Biochemist: How does a small protein grip a surface where greasy methionine, valine and isoleucine side chains lie among acidic groups and loops with exposed backbone? It has to cover the former without stranding the latter. That is the problem for a 66-residue minibinder against the Activator of Hsp90 ATPase homologue 1/2-like C-terminal domain-containing protein from Actinomycetota.

The target sequence is: MSTTTDLVVTRIFDAPRELVYRAFVDPDQLAAWFGPVGFSVPRDSVDIEAKVGGHQRFTMVSDADPAQASPIDATFTEVVENELLVGEQDISAVSSVEGAVMRLRVEFHDEPGGKTRLVLTQGPYAPEIEPMAREGWASSFTKLDTLLA

The starting binder is: SLEYEPLAQLQQIFIMYLIRLYRRLGDVEAVIERFRERMKDYFKPRAIDVVVAHFRRYVRRERARQ

Structure prediction before any mutation:
């Protein structure tokens, strides 16, 4: 068994799942909300093809320090429109674990009142880092709330 | 250089972690040493160096504001 864990975040959004799903695959929308408070995504960095074997590419940049840029380059492994997105990013160039990937799974479930219950699973994480990743998603999701309002 | 791109979201998380520790401890080198020791089994040295470089830049800016 690995000494790693998966982060699981559940959040209710006040929007139908079609709109919440769109925010993850529409380049204009992703660029408008993604990243914790204090970070942004330049629109011209976003390239998304939401199908199996397609990619999700963008760069997250610190507002306070533009030299602090973090590219994301994931490949979709599962896509079910309005229901499920699964992607993997090869991290073997930086990880000590051979063949390492970072996985992100996003489920979109209907919730009463025309709302969405989003379930996000991401990993693997070192246990001491998982809480920081959790905080980062929570911060990003406050911006998604604003986009969907 | 390409070796750093896959750290994307993790890089931001690590920098926030180091800043939080620095604000509590005030000892930049102790924070870096702890980070290197804890992360050496998970990440290659060059990847850790990128995070440390960004953190050192943050500290320099904070000290200039004081």
């Amino acid at each position: 068994m690995s000494t790693t864990t998966d982060l699981v975040v559940t959040r209710i959004f006040d929007a139908p799942r079609e709109l919440v799903y769109r925010a993850f695959v529409d380049p204009d929308q992703l660029a408008a909300w993604f990243g914790p408070v204090g970070f942004s995504v330049p629109r011209d960095s976003v390239d998304i093809e939401a199908k199996v074997g397609g990619h999700q590419r963008f760069t997250m940049v610190s507002d306070a320090d533009p030299a602090q840029a973090s590219p994301i380059d994931a490949t979709f492994t599962e896509v079910v429109e309005n229901e499920l997105l699964v992607g993997e990013q090869d991290i073997s160039a930086v990880s000590s674990v051979e063949g390492a990937v970072m996985r992100l799974r996003v489920e979109f479930h209907d919730e009463p009142g025309g709302k969405t219950r989003l379930v996000l699973t991401q990993g693997p994480y070192a246990p001491e880092i998982e809480p920081m990743a959790r905080e980062g998603w929570a911060s990003s999701f406050t911006k998604l709330d604003t986009l969907l309002a | 250089s390409l070796e750093y791109e896959p750290l994307a979201q993790l890089q931001q998380i690590f920098i926030m972690y180091l800043i939080r520790l620095y604000r509590r401890l005030g000892d930049v080198e102790a924070v870096i040493e702890r980070f290197r020791e804890r992360m050496k089994d998970y990440f290659k040295p060059r990847a850790i160096d990128v995070v440390v470089a960004h953190f050192r830049r943050y500290v320099r800016r904070e000290r200039a504001r004081q």

Structural biologist: Every structure and binding outcome here is computed, and nothing is measured. In the starting model, the binder's first helix lies against target residues including Ile129 and Met132, while its loops and other two helices add contacts.

Biochemist: The first trial is E5D, in the binder's opening loop. What happens?

Structural biologist: Predicted binding is unchanged. Glu5 rests against target Pro71, whereas the shorter Asp5 keeps the charge but only grazes target Pro71 and Val94. That contact seems to matter little, and the starting design remains the running best.

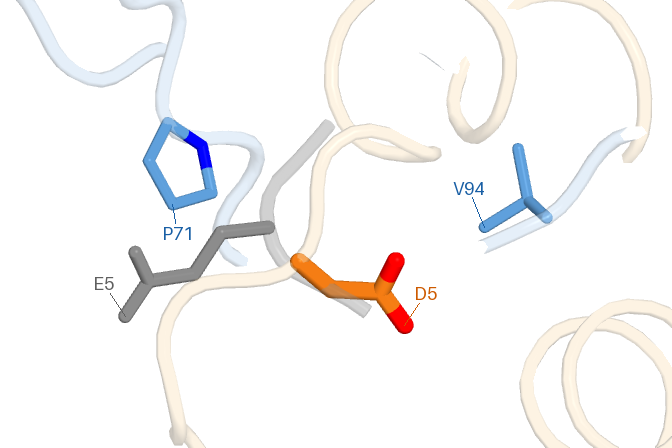
E5D near target Pro71 and Val94, with the old side chain in gray, the new one in orange and target residues in blue. These views use one predicted model apiece and draw its polar contacts as dashes; the text follows the consensus of the predictions, so the two can differ.

Biochemist: What about I15L, in the first helix?

Structural biologist: It is predicted to be neutral and is not kept. Both isomers lean on target Gln68. Elsewhere, binder Leu7 trades target Val94 for Gln89 and Ile91, with no evident net benefit.

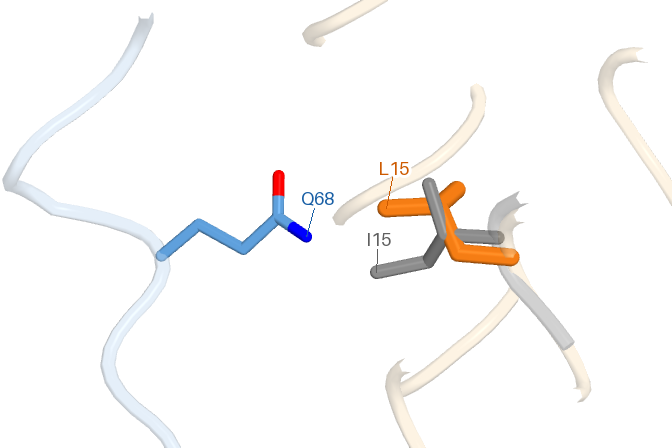
I15L beside target Gln68.

Biochemist: How does A8K in the opening loop fare together with Q12V in the first helix?

Structural biologist: The pair ranks level with the running best, which stays. Ala8 contacts target Ser70 and Ile72, with a backbone hydrogen bond to the serine; Lys8 meets Pro71 instead. Val12 keeps target Phe39 and Met60 and adds Pro36, but cannot make the glutamine's hydrogen bonds to Gln68 and Ser70. Binder Arg61 also loses its salt bridge to target Asp65. New nonpolar contact may offset the polar losses.

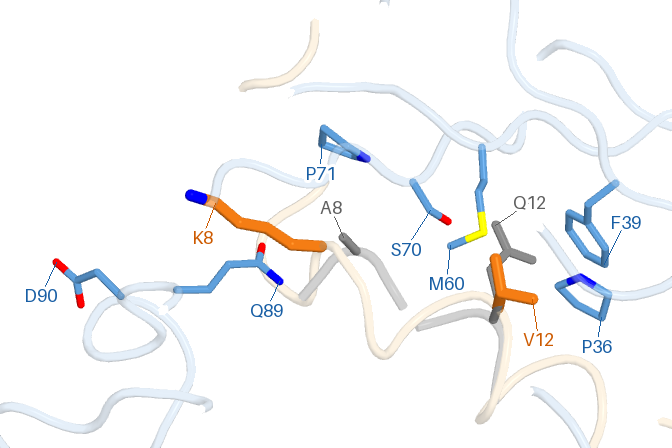
A8K and Q12V among target residues including Pro36, Phe39, Met60, Ser70 and Pro71.

Biochemist: And Q9M, at the start of that helix?

Structural biologist: The binder is predicted to bind no better or worse, so Gln9 stays. Methionine retains the contact with target Trp137 and also reaches Phe34 and Met60. Those are suitable neighbours for a flexible, nonpolar side chain, yet the added contact brings no advantage.

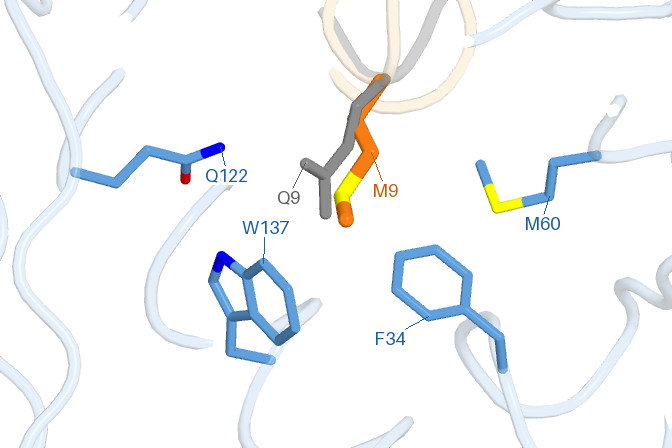
Q9M with target Phe34, Met60, Gln122 and Trp137.

Biochemist: What does V31A do in the second helix?

Structural biologist: Predicted binding is greatly improved, and this becomes the running best. Neither Val31 nor Ala31 holds a steady contact with the target. Elsewhere, binder Tyr17 gains target Glu128, and binder Tyr42 gains target Pro127. A smaller side chain might let the helices settle differently, but the contacts do not directly explain so large a gain.

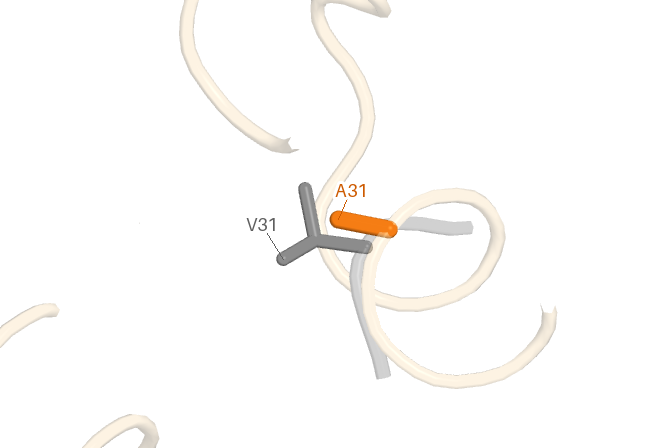
V31A, with no target residue close enough to be drawn.

Biochemist: With Ala31 carried forward, what comes of R20I in the first helix plus D41E in the second?

Structural biologist: That variant ranks far lower and is dropped. Ile20 still touches target Met132 but loses the arginine's salt bridge to Glu135. The backbone of binder Asp41 hydrogen-bonds to target Ser2 and Ser96, and Glu41 keeps only the Ser96 bond. Losing the charge pair is a plausible cause, although the trial does not separate the edits.

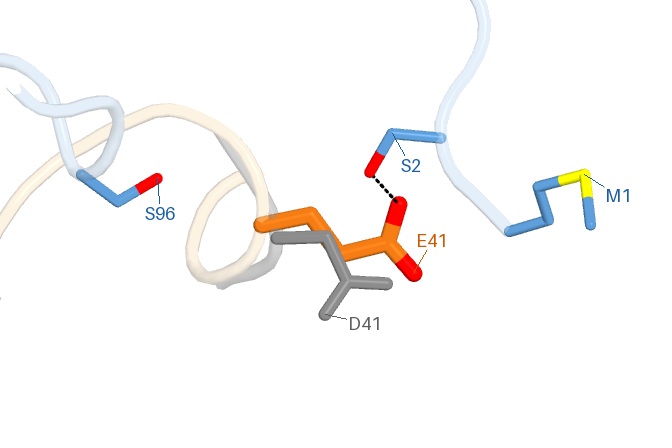
D41E near target Met1, Ser2 and Ser96.

Biochemist: How about I15V with R38K, again in the first and second helices?

Structural biologist: Together they are predicted to be neutral, and neither is retained. Val15 only brushes target Gln68, where isoleucine sits snugly. Arg38 forms a salt bridge with target Glu128, which Lys38 scarcely reaches. Apparently not every salt bridge here contributes much.

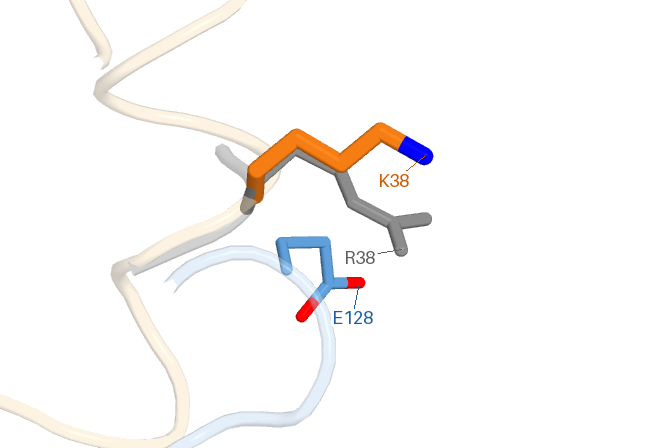
R38K beside target Glu128.

Biochemist: The next trial combines L10V and I15L in the first helix. How does it rank?

Structural biologist: It ranks higher, and both edits join the running best. Leu10 sits against target Met102, while Val10 only skims Val94, Met102 and Tyr125. Leu15 eases away from target Gln68, which binder His54 also leaves. Meanwhile, in the binder's opening loop, Tyr4 gains target Ala67, Pro6 moves from target Val94 to Pro71, and Leu7 forms a backbone-to-backbone hydrogen bond with target Ala69. That reseating may explain the gain. The earlier neutral result for I15L points toward L10V, but L10V is not tested alone.

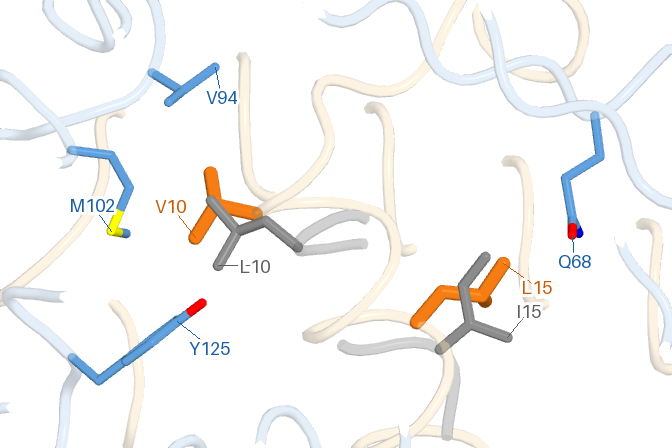
L10V and I15L with target Gln68, Val94, Met102 and Tyr125.

Biochemist: What is the effect of P6W in the opening loop?

Structural biologist: It is predicted to destabilize the complex severely, so Pro6 stays. Trp6 lies on target Val94 instead of Pro71. Binder Tyr4 loses target Ala67, and binder Leu7 loses its backbone hydrogen bonds to target Ala69 and Ser70. New contacts from binder Ala8 and Tyr42, to target Ser70 and Thr4 respectively, do not compensate. The large indole seems to pull the loop out of register.

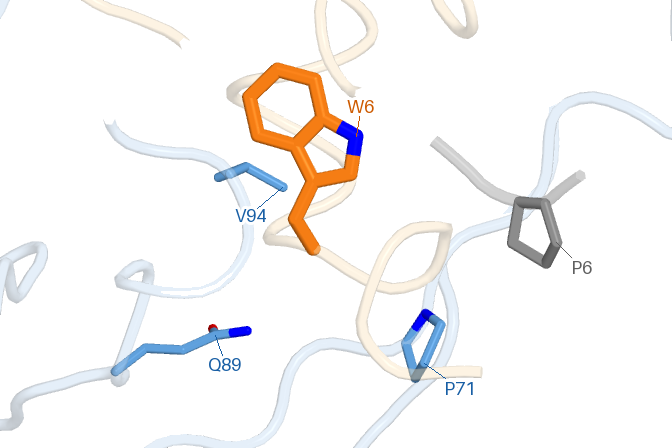
P6W near target Pro71, Gln89 and Val94, with the old binder laid onto the new pose.

Biochemist: And F43D, in the loop after the second helix?

Structural biologist: Predicted binding is sharply reduced, and the edit is discarded. Phe43 covers target Val94, but the variant cannot be placed reliably, so its contacts are unknown. A likely difficulty is the cost of stripping water from a carboxylate beside a nonpolar valine.

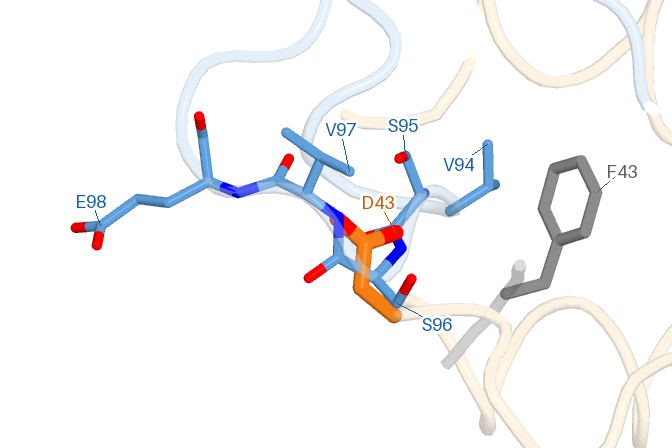
F43D near target Val94, Ser95, Ser96, Val97 and Glu98, with the variant laid onto the earlier design's pose.

Biochemist: Back in the opening loop, how does P6Y do?

Structural biologist: It leaves predicted binding unchanged and is not adopted. Tyr6 preserves the proline's contact with target Pro71 and adds Ala69. An aromatic ring is therefore tolerated here, which suggests that staying on Pro71 is what distinguishes tyrosine and proline from tryptophan.

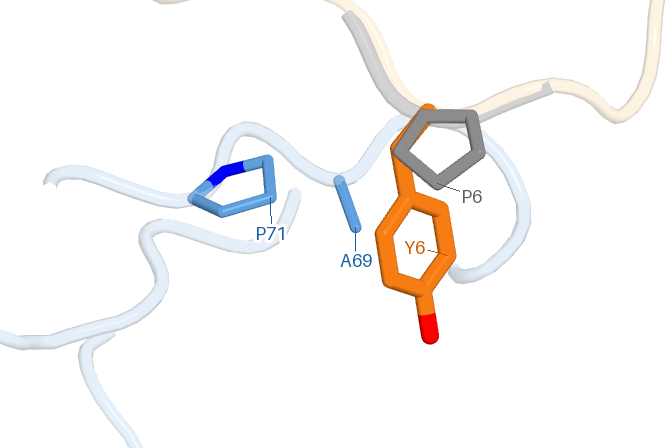
P6Y beside target Ala69 and Pro71.

Biochemist: What about Y4D and A8N together, in the same loop?

Structural biologist: This variant is predicted to bind worse, and the running best stands. Tyr4 lies against target Ala67, whereas Asp4 finds no lasting partner. Asn8 settles on target Val94, where Ala8 has only glancing contact with Ser70 and Val94. The missing ring may loosen the loop, though either edit could be responsible.

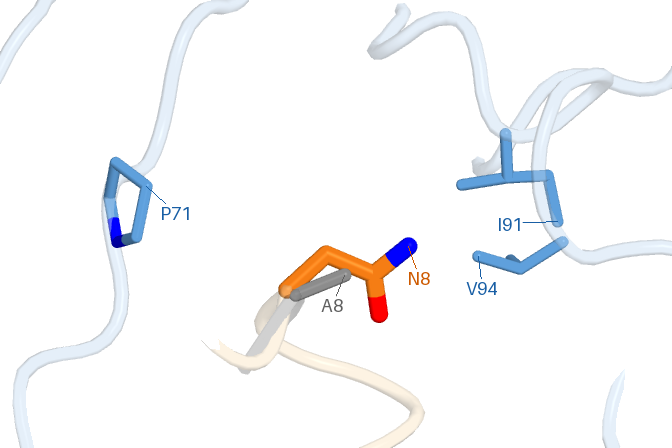
A8N with target Pro71, Ile91 and Val94.

Biochemist: How do F43V and K44Y fare, between the second and third helices?

Structural biologist: They rank about even with the running best and are not carried forward. Val43 covers target Val94, as phenylalanine does. Tyr44 loses the lysine's hydrogen bond to the backbone of target Ser92, but keeps the backbone pairing with Val94 and adds Ala93 and Ser96. Binder Val10 and Phe14 also gain target Val94. Set beside F43D, this suggests that position 43 needs nonpolar character more than a ring.

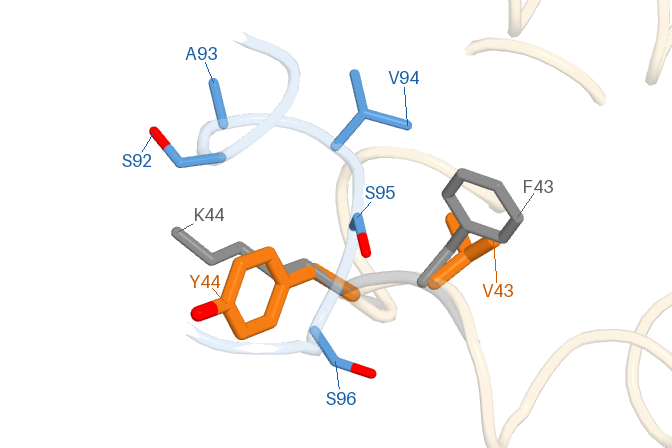
F43V and K44Y along target Ser92, Ala93, Val94, Ser95 and Ser96.

Biochemist: What happens with F14A, in the first helix?

Structural biologist: It is predicted to stabilize the complex and enters the running best. Phe14 presses on target Ile129, which Ala14 hardly reaches. However, binder Val10 now nestles against target Met102 and Tyr125, and binder Ala8 against target Val94, while binder Tyr42 loses target Ser2. Removing the ring may let neighbouring residues sit closer, repaying the lost contact.

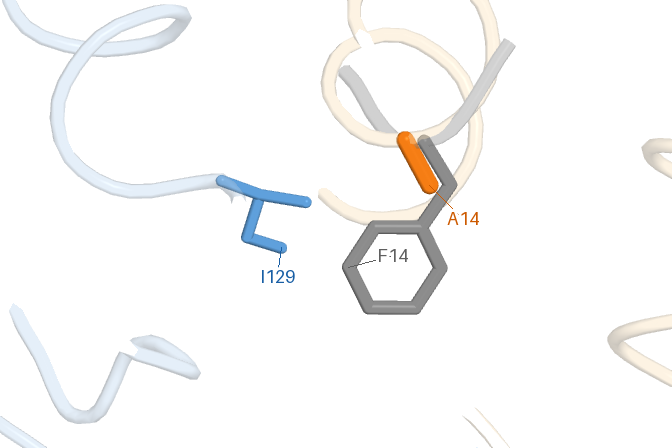
F14A beside target Ile129.

Biochemist: And K44R, in the loop before the third helix?

Structural biologist: The edit is predicted to be neutral, so Lys44 remains. Both residues hydrogen-bond to the backbone of target Ser92 and pair backbones with Val94. Arginine replaces close packing against target Ser95 with a hydrogen bond to its backbone. The shared main-chain pairing may be why lysine, arginine and tyrosine all serve.

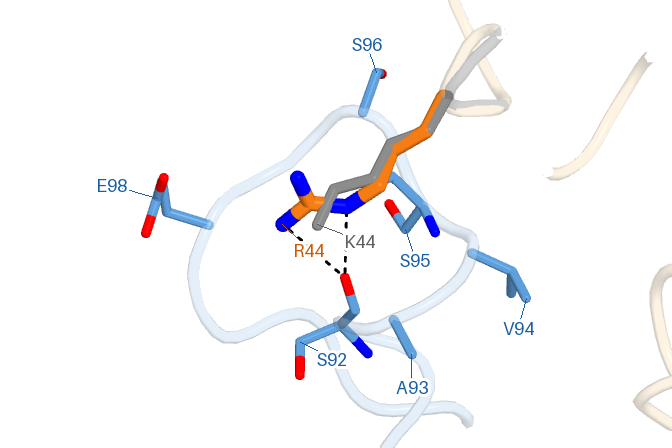
K44R among target residues including Ser92, Val94 and Ser95.

Biochemist: What does A47Y do in the third helix?

Structural biologist: Predicted binding is about the same, and Ala47 stays. Tyrosine keeps the alanine's contact with target Val94 and extends to Ala93. The backbone of binder residues 42 to 44 gains hydrogen bonds to target Ser95 and Ser96. Against that, binder Gln9 and Asp41 lose their bonds to target Gln89 and Ser96, and binder Gln11 leaves Val94. The changes appear to cancel.

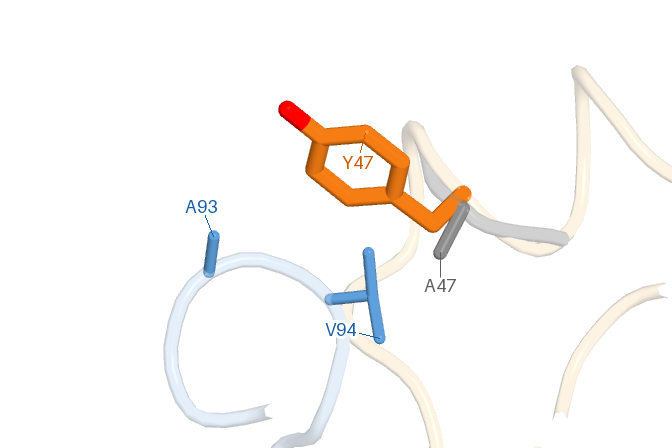
A47Y beside target Ala93 and Val94.

Biochemist: Which design is best overall?

Structural biologist: The one carrying L10V, F14A, I15L and V31A. It ranks far higher than the start, and its interface is predicted with confidence.

Its sequence is: SLEYEPLAQVQQIALMYLIRLYRRLGDVEAAIERFRERMKDYFKPRAIDVVVAHFRRYVRRERARQ

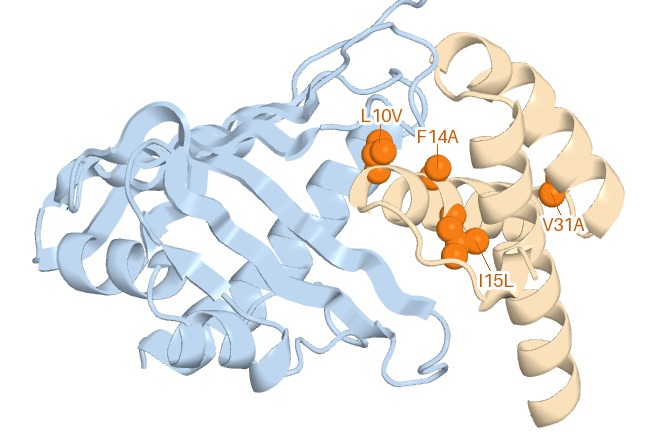
The whole final complex, with the target in pale blue, the binder in pale orange and side chains that differ from the start as orange spheres.

Biochemist: So what does this target want from a binder?

Structural biologist: The predictions favor nonpolar cover over target Met102, Tyr125, Ile129 and Met132, supplied by binder Val10, Ile13, Met16, Tyr17, Met39 and Tyr42. More bulk is not necessarily better: alanine is preferred at binder positions 14 and 31, and valine at 10 when paired with leucine at 15.

They also favor two stretches of backbone pairing. Binder Leu7 bonds to target Ala69, with tyrosine at position 4 and proline or tyrosine at 6 alongside. Binder Tyr42 and Lys44 bond to target Ser96 and Val94, with a nonpolar residue at 43 and some freedom at 44 and 47. Binder Arg20 answers the charge of target Glu135, and binder Arg57 and Arg61 that of target Asp65, though no trial isolates those bridges.

The predictions argue against tryptophan at binder position 6, aspartate at 43, and the pairs R20I with D41E and Y4D with A8N. They favor side chains that let the helices and loops sit well over those that merely touch more of the target.